# Fitting a nanobody to the helical face of a putative antirestriction protein

A tryptophan stands on the helical face of a putative antirestriction protein from Enterobacterales, offering its broad ring among charged and nonpolar neighbors. Here a nanobody is mutated against that surface, each candidate being compared with the best design so far, the parent sequence. All structures and binding effects come from prediction, not measurement.

Target sequence: MNTQTPAAFHVDRYVKMRFLPMLFSHDYVRAEHNVFLYASRFLSGYDGCEWEFIVLKKGGGFMQPCAAEWHFVSPDNGADLALSAEAAGLVITALVLNHRSWMYDRHDEPELCEHYCQRFRQLLAYAETHCEAAAIFRALD

Starting nanobody: QVQLQESGGGLVQPGGSLRLSCAASGSLSSILEIGWYRQPPGKQREWVATILRSGSIKYADSVKGRFAISRDNAKNTVYLQMNDLKPEDTAVYYCNAMTPGRVSWGQGTQVTVSS

Backbone model:
Amino acid sequence: MNTQTPAAFHVDRYVKMRFLPMLFSHDYVRAEHNVFLYASRFLSGYDGCEWEFIVLKKGGGFMQPCAAEWHFVSPDNGADLALSAEAAGLVITALVLNHRSWMYDRHDEPELCEHYCQRFRQLLAYAETHCEAAAIFRALD
Amino acid sequence: QVQLQESGGGLVQPGGSLRLSCAASGSLSSILEIGWYRQPPGKQREWVATILRSGSIKYADSVKGRFAISRDNAKNTVYLQMNDLKPEDTAVYYCNAMTPGRVSWGQGTQVTVSS
């Protein structure tokens, strides 16, 4: 037996209308915009691109910027890292999920807060097994 | 980085009770969420209960009415009171904490329910 179901897999654009609410709940339009803003802020040279949607076998998912190597630079924690497209997507999506979970806590939205906390935990669990885990967690630090 | 230490596990007969503790190295006010999970023998880790910083609490259906999560902010500790224990509650129990940019896990404590 050698049936390894991938831990993460791409979904096509036809399922976009189901992916974004699965990841970001009913406020997904604003959350997707946050992803683009965070990419603009932290990924050198980002000026928009088509994003891929990646579903995680154990729940949740992330958005991945177009296929390329990315340079993640953050003055907040001093990170200056080369990341694959997948690692960059993991970092950007995790930052948005974390930011918005605290935002919902501050605004007394406990159901949304819980949803985002769950998606964040799921994403980090996948990131722990990633070949670029050290860089990913440095970026998130 | 917050560190978590579980305690209170052990061997108990069906119908018995145990209280698990999850002691955090820092203030609970800096932790958005603390949850309890368990991993039964040969199975995947599963969610049990969660308490948010706001005080909001949720339970898995399998433990509702039998388990109670609570916290003591002065001691930076979260508790899981487990009553009416059944053999299927046998597992290693873990707590975790969500803080900015990170989820931290404890080392786990073994709970065994058998006659």

Numbering runs sequentially along each chain and follows no antibody convention. Initially, the binder's L32 lies against target S101, W102, D105, C113 and C117. Binder E33, R53, K58 and R102 form salt bridges with target R121, D105, E114 and D141, respectively. All mutations are in the binder.

## Candidate 1

The L52→F variant is predicted to be far better able to bind the target. In CDR2, leucine only grazes target P110, whereas phenylalanine rests against target E114 and C117, probably filling space that leucine leaves empty. Binder S56 and N96 also gain hydrogen bonds to target E114 and R121. F52 joins the parent sequence.

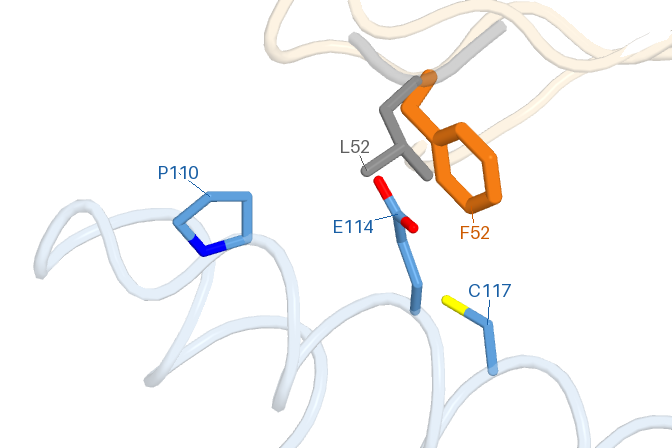
L52→F beside target P110, E114 and C117, with the old side chain gray, the new one orange and the target's residues blue. In every panel, a dashed line is a polar contact in that particular model; the description keeps to bonds found in a majority of the models.

## Candidate 2

R53→M counts as a heavy loser for predicted binding. The CDR2 arginine forms a salt bridge with target D105; with uncharged methionine, no reliable binding arrangement emerges. This isolated change suggests that the charge pair anchors the loop, and R53 stays.

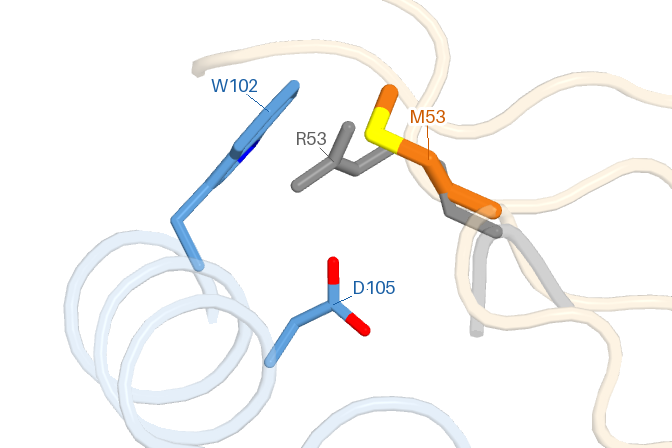
R53→M near target W102 and D105.

## Candidate 3

Predicted affinity after S29→R + S30→T + G101→S is reduced. In CDR1, position 29 still has no lasting contact and position 30 still brushes target W102. In CDR3, the backbone hydrogen bond from G101 to target N98 disappears. A side chain may disturb that close approach, though the mutations are not tested separately. None is kept.

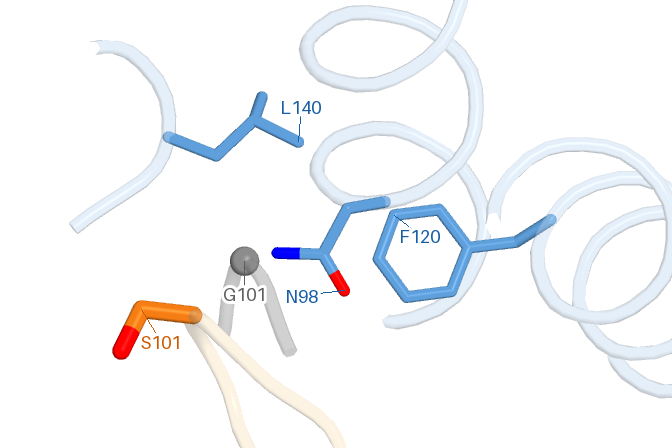
G101→S near target N98, F120 and L140.

## Candidate 4

With E33→T + S54→G + N96→H + G101→I, modelled binding worsens sharply. The complex is too uncertain to assign contacts. In the parent sequence, E33 and N96 bond to target R121 and G101 to target N98, so several polar links are at risk together. The candidate is discarded.

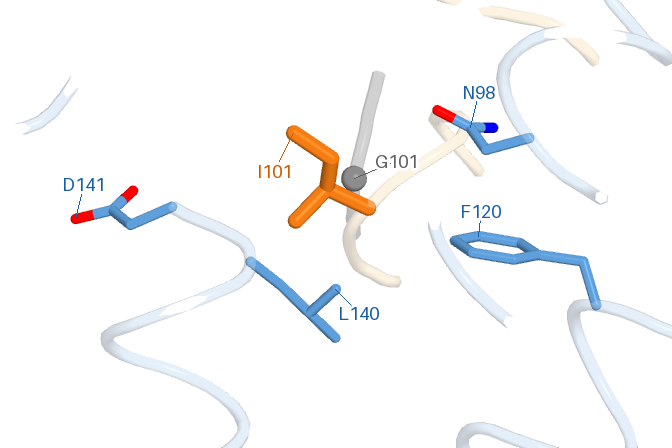
G101→I near target N98, F120, L140 and D141, with the variant laid onto the earlier design's pose.

## Candidate 5

In the calculations, S29→G + S54→N + V103→S appears to compromise binding. Position 29 remains uninvolved, and N54 only skims target D105 and P110. The clearest loss is in CDR3, where valine leans on target L124 and serine hardly reaches it. A small polar group probably suits this nonpolar patch poorly, and the parent sequence stands.

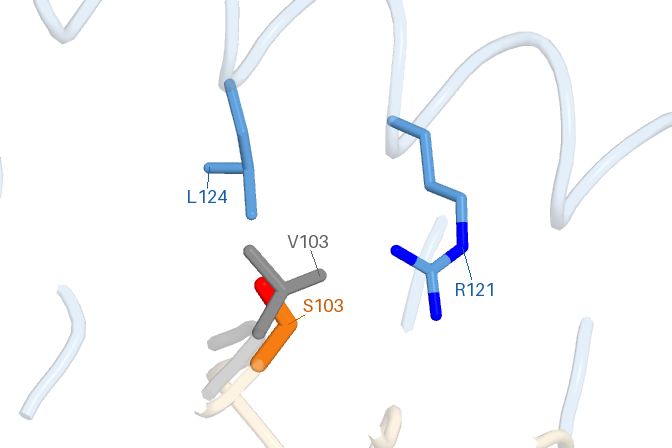
V103→S near target R121 and L124.

## Candidate 6

S29→A + L32→F + E33→G + F52→V is expected to render the binder much less potent at binding. No dependable complex results. L32, E33 and F52 all meet target C117, so enlarging the first while shrinking the others plausibly spoils a shared fit. These mutations are dropped.

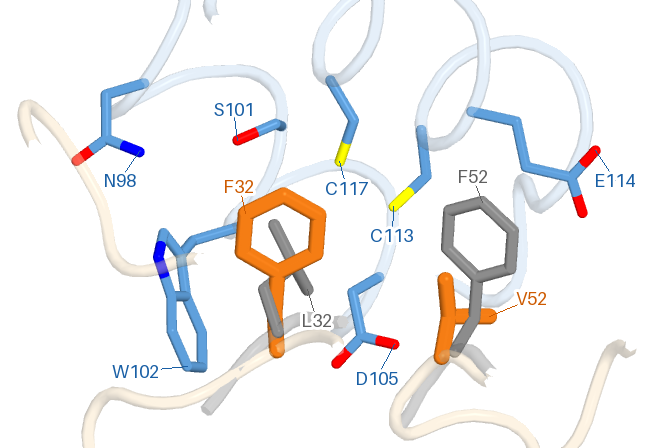
L32→F and F52→V near target W102, C113, E114 and C117, with the variant laid onto the earlier design's pose.

## Candidate 7

The K58→N variant is predicted to be less able to bind. The CDR2 lysine's salt bridge with target E114 gives way to glancing contacts with target E114 and R121. In this setting, the shorter, neutral asparagine seems to offer nothing in return, so K58 remains.

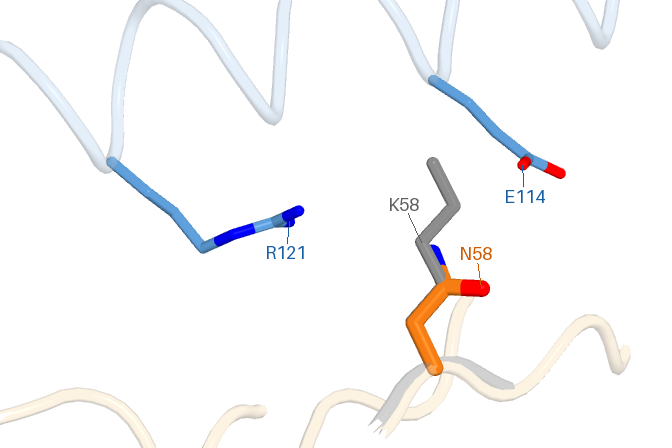
K58→N near target E114 and R121, with the old binder laid onto the new pose.

## Candidate 8

I31→M + L32→D + S56→E + A97→T rates as a major loser in predicted binding. Its placement is unresolved, but charge repulsion is a reasonable suspect: L32 adjoins target D105, S56 bonds to target E114, and both become acidic. Positions 31 and 97 have only marginal contacts to lose. Nothing carries forward.

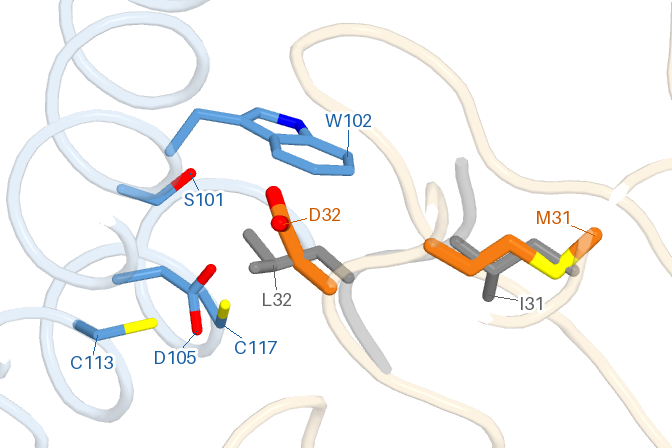
L32→D and I31→M near target W102, D105, C113 and C117, with the variant laid onto the earlier design's pose.

## Candidate 9

Computed affinity after E33→H + R53→I + M98→T + R102→Y is greatly reduced. No credible arrangement is found. The mutations remove the charged partners of target R121, D105 and D141 and shorten the methionine lying across target C117, F120 and R121. Losing R53 might suffice, as candidate 2 suggests. The parent sequence is unchanged.

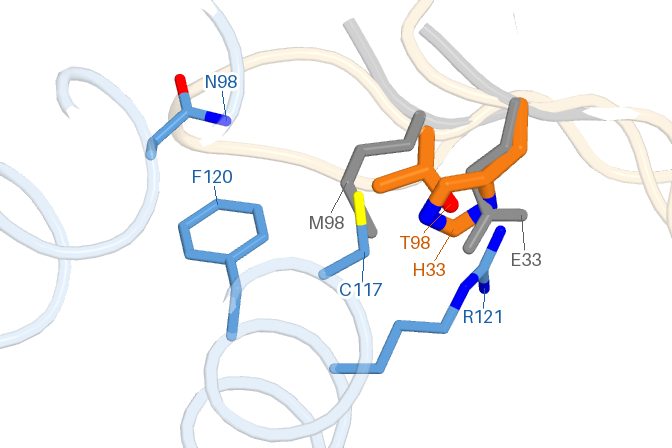
M98→T and E33→H near target C117, F120 and R121, with the variant laid onto the earlier design's pose.

## Candidate 10

With E33→D + T99→K + P100→L, predicted binding worsens. Aspartate keeps the salt bridge to target R121 but loses glutamate's snug contact with that residue and target C117. K99 finds no stable partner, L100 loosens proline's hold on target W102, and binder L32 slips from target C113. Preserving a charge pair apparently cannot offset a looser fit, and the set is rejected.

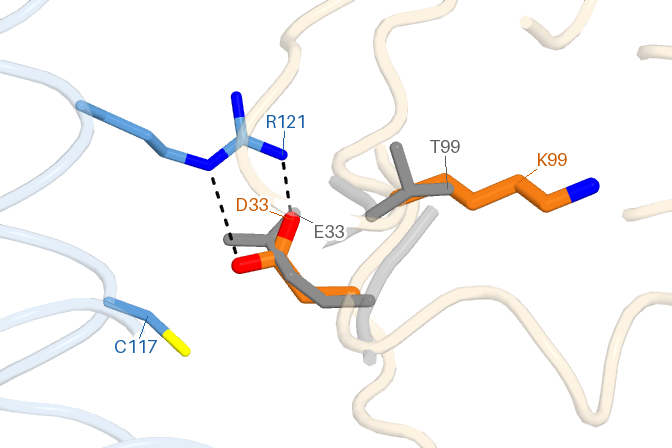
E33→D and T99→K near target C117 and R121.

## Candidate 11

In the modelling, I31→P + F52→L + G101→S appears to compromise binding severely. No trustworthy complex emerges. The set gives up the ring against target E114 and C117 and the glycine bonded to target N98. Because L52 and binder S101 each allow a defined complex in earlier designs, proline's constraint on CDR1 may add to the damage. None is adopted.

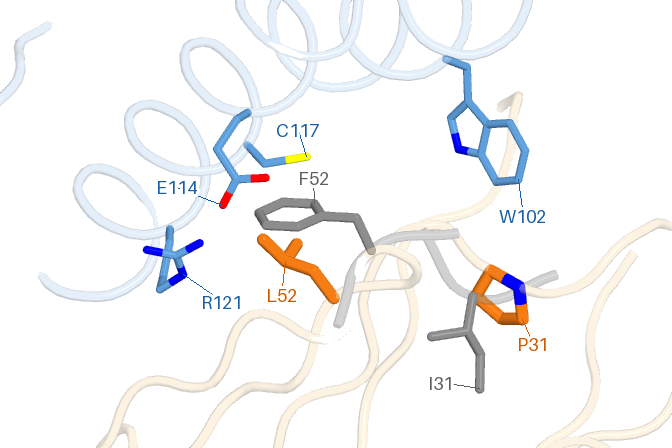
F52→L and I31→P near target W102, E114, C117 and R121.

## Candidate 12

L32→F + R53→W + S54→W + N96→D is expected to leave the binder far less potent at binding. Its position on the target is uncertain. Large rings may crowd the area around target D105, which also loses its arginine partner, while the hydrogen bond from N96 to target R121 is put at risk. The parent sequence stays.

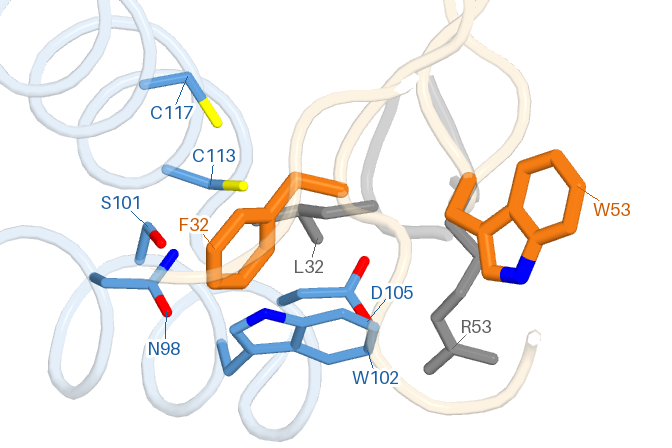
L32→F and R53→W near target S101, W102, D105 and C113, with the variant laid onto the earlier design's pose.

## Candidate 13

The P100→R + R102→H + V103→I variant is predicted to be much better able to bind. Valine contacts target L124, whereas isoleucine also reaches target F120 and R121. R100 preserves proline's contact with target W102, and binder T99 gains a backbone hydrogen bond to target N98.

There are apparent costs: H102 forfeits the salt bridge to target D141, and R100 approaches the like charge of target R106. A closer CDR3 fit may outweigh them, though no mutation can be credited alone. All three enter the parent sequence.

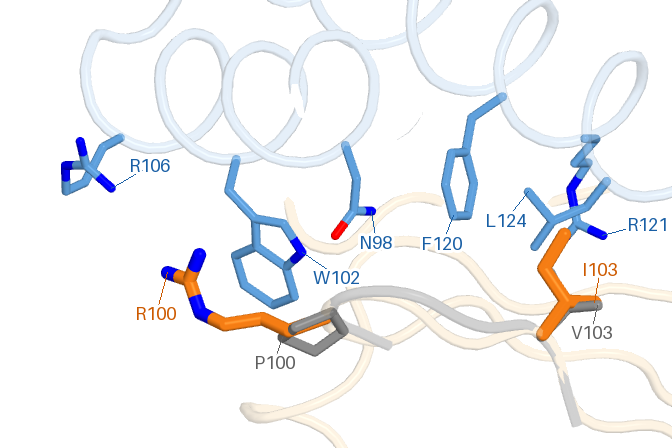
V103→I and P100→R near target W102, R106, F120, R121 and L124.

## Candidate 14

L32→I + R53→I + G101→L + I103→V counts as a substantial loser for computed binding. No convincing complex forms. The set reshapes the leucine beside target W102, removes the charge facing target D105, adds bulk near target N98 and trims the side chain against target F120. Any of these could contribute, and all are discarded.

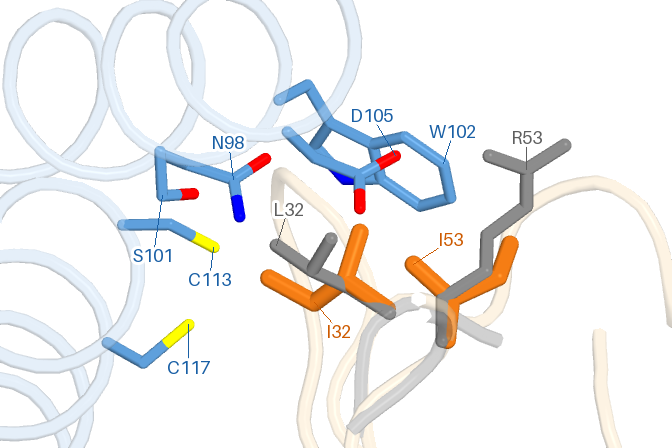
L32→I and R53→I near target W102, D105, C113 and C117, with the variant laid onto the earlier design's pose.

## Candidate 15

Predicted affinity after S54→Y + K58→N + T99→L is sharply reduced. In the parent sequence, S54 brushes target D105, K58 pairs with target E114, and T99 makes a backbone hydrogen bond to target N98. The variant has no reliable placement, so contacts cannot identify the cause. It is set aside.

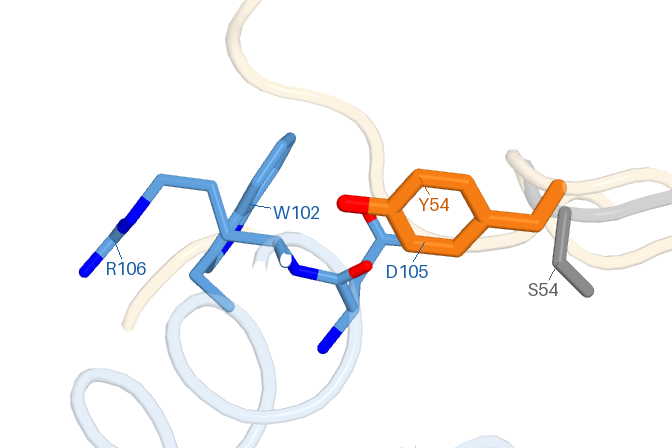
S54→Y near target W102, D105 and R106, with the variant laid onto the earlier design's pose.

## Candidate 16

With S30→N + E33→L + S54→Y + K58→N, predicted binding improves. Where serine merely skims target D105, Y54 hydrogen-bonds to it, lies against target P110, C113 and E114, and adds a backbone hydrogen bond to E114. N58 trades a salt bridge for a hydrogen bond to target Q118. L33 retains contact with target C117 but gives up the bridge to R121, while N30 stays peripheral.

The framework also engages: binder Y37 and R45 meet target E128, and binder W47 meets target R121. This broader interface plausibly repays the lost bridges. S54→Y and K58→N also occur in candidate 15, so their value seems to depend on the accompanying mutations. All four are kept.

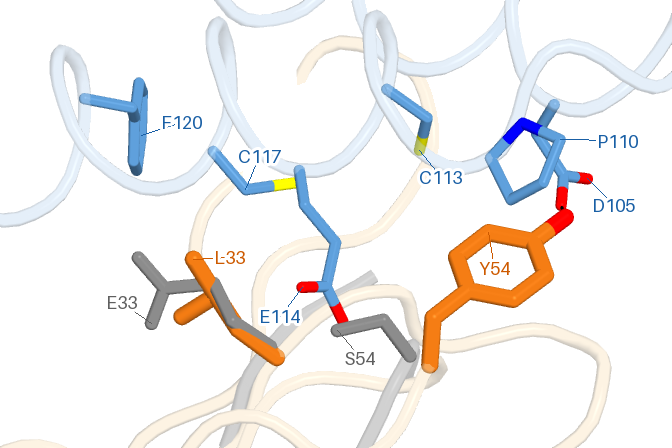
S54→Y and E33→L near target D105, P110, C113, E114 and C117, with the old binder laid onto the new pose.

## The resulting design

Candidate 16 is the overall best, with a confidently modelled interface and predicted binding far better than at the start. It carries S30→N + E33→L + L52→F + S54→Y + K58→N + P100→R + R102→H + V103→I.

Final nanobody: QVQLQESGGGLVQPGGSLRLSCAASGSLSNILLIGWYRQPPGKQREWVATIFRYGSINYADSVKGRFAISRDNAKNTVYLQMNDLKPEDTAVYYCNAMTRGHISWGQGTQVTVSS

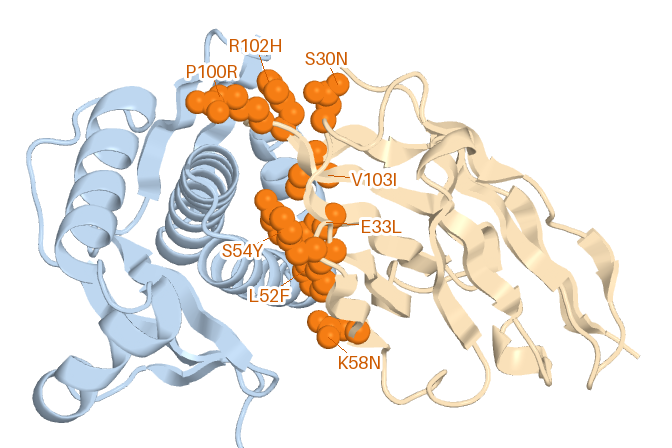
The final complex, with the target pale blue, the binder pale orange and side chains that differ from the start as orange spheres.

## What this target wants

The predictions favor leucine at binder position 32, between target W102 and C117, and arginine at 53, facing target D105. Aromatic rings suit position 52, over target C117, and, in the final combination, position 54, along target P110, C113 and E114. In CDR3, they favor nonpolar M98 and I103 against the patch around target F120 and L124, with T99 and G101 making backbone hydrogen bonds to target N98.

They disfavor removing the charge at 53 and, less certainly because these changes occur in groups, bulk or acidity at 32, a side chain at 101, and a small polar residue at 103. The original salt bridges from binder positions 33, 58 and 102 appear replaceable, provided that close contacts and hydrogen bonds grow elsewhere.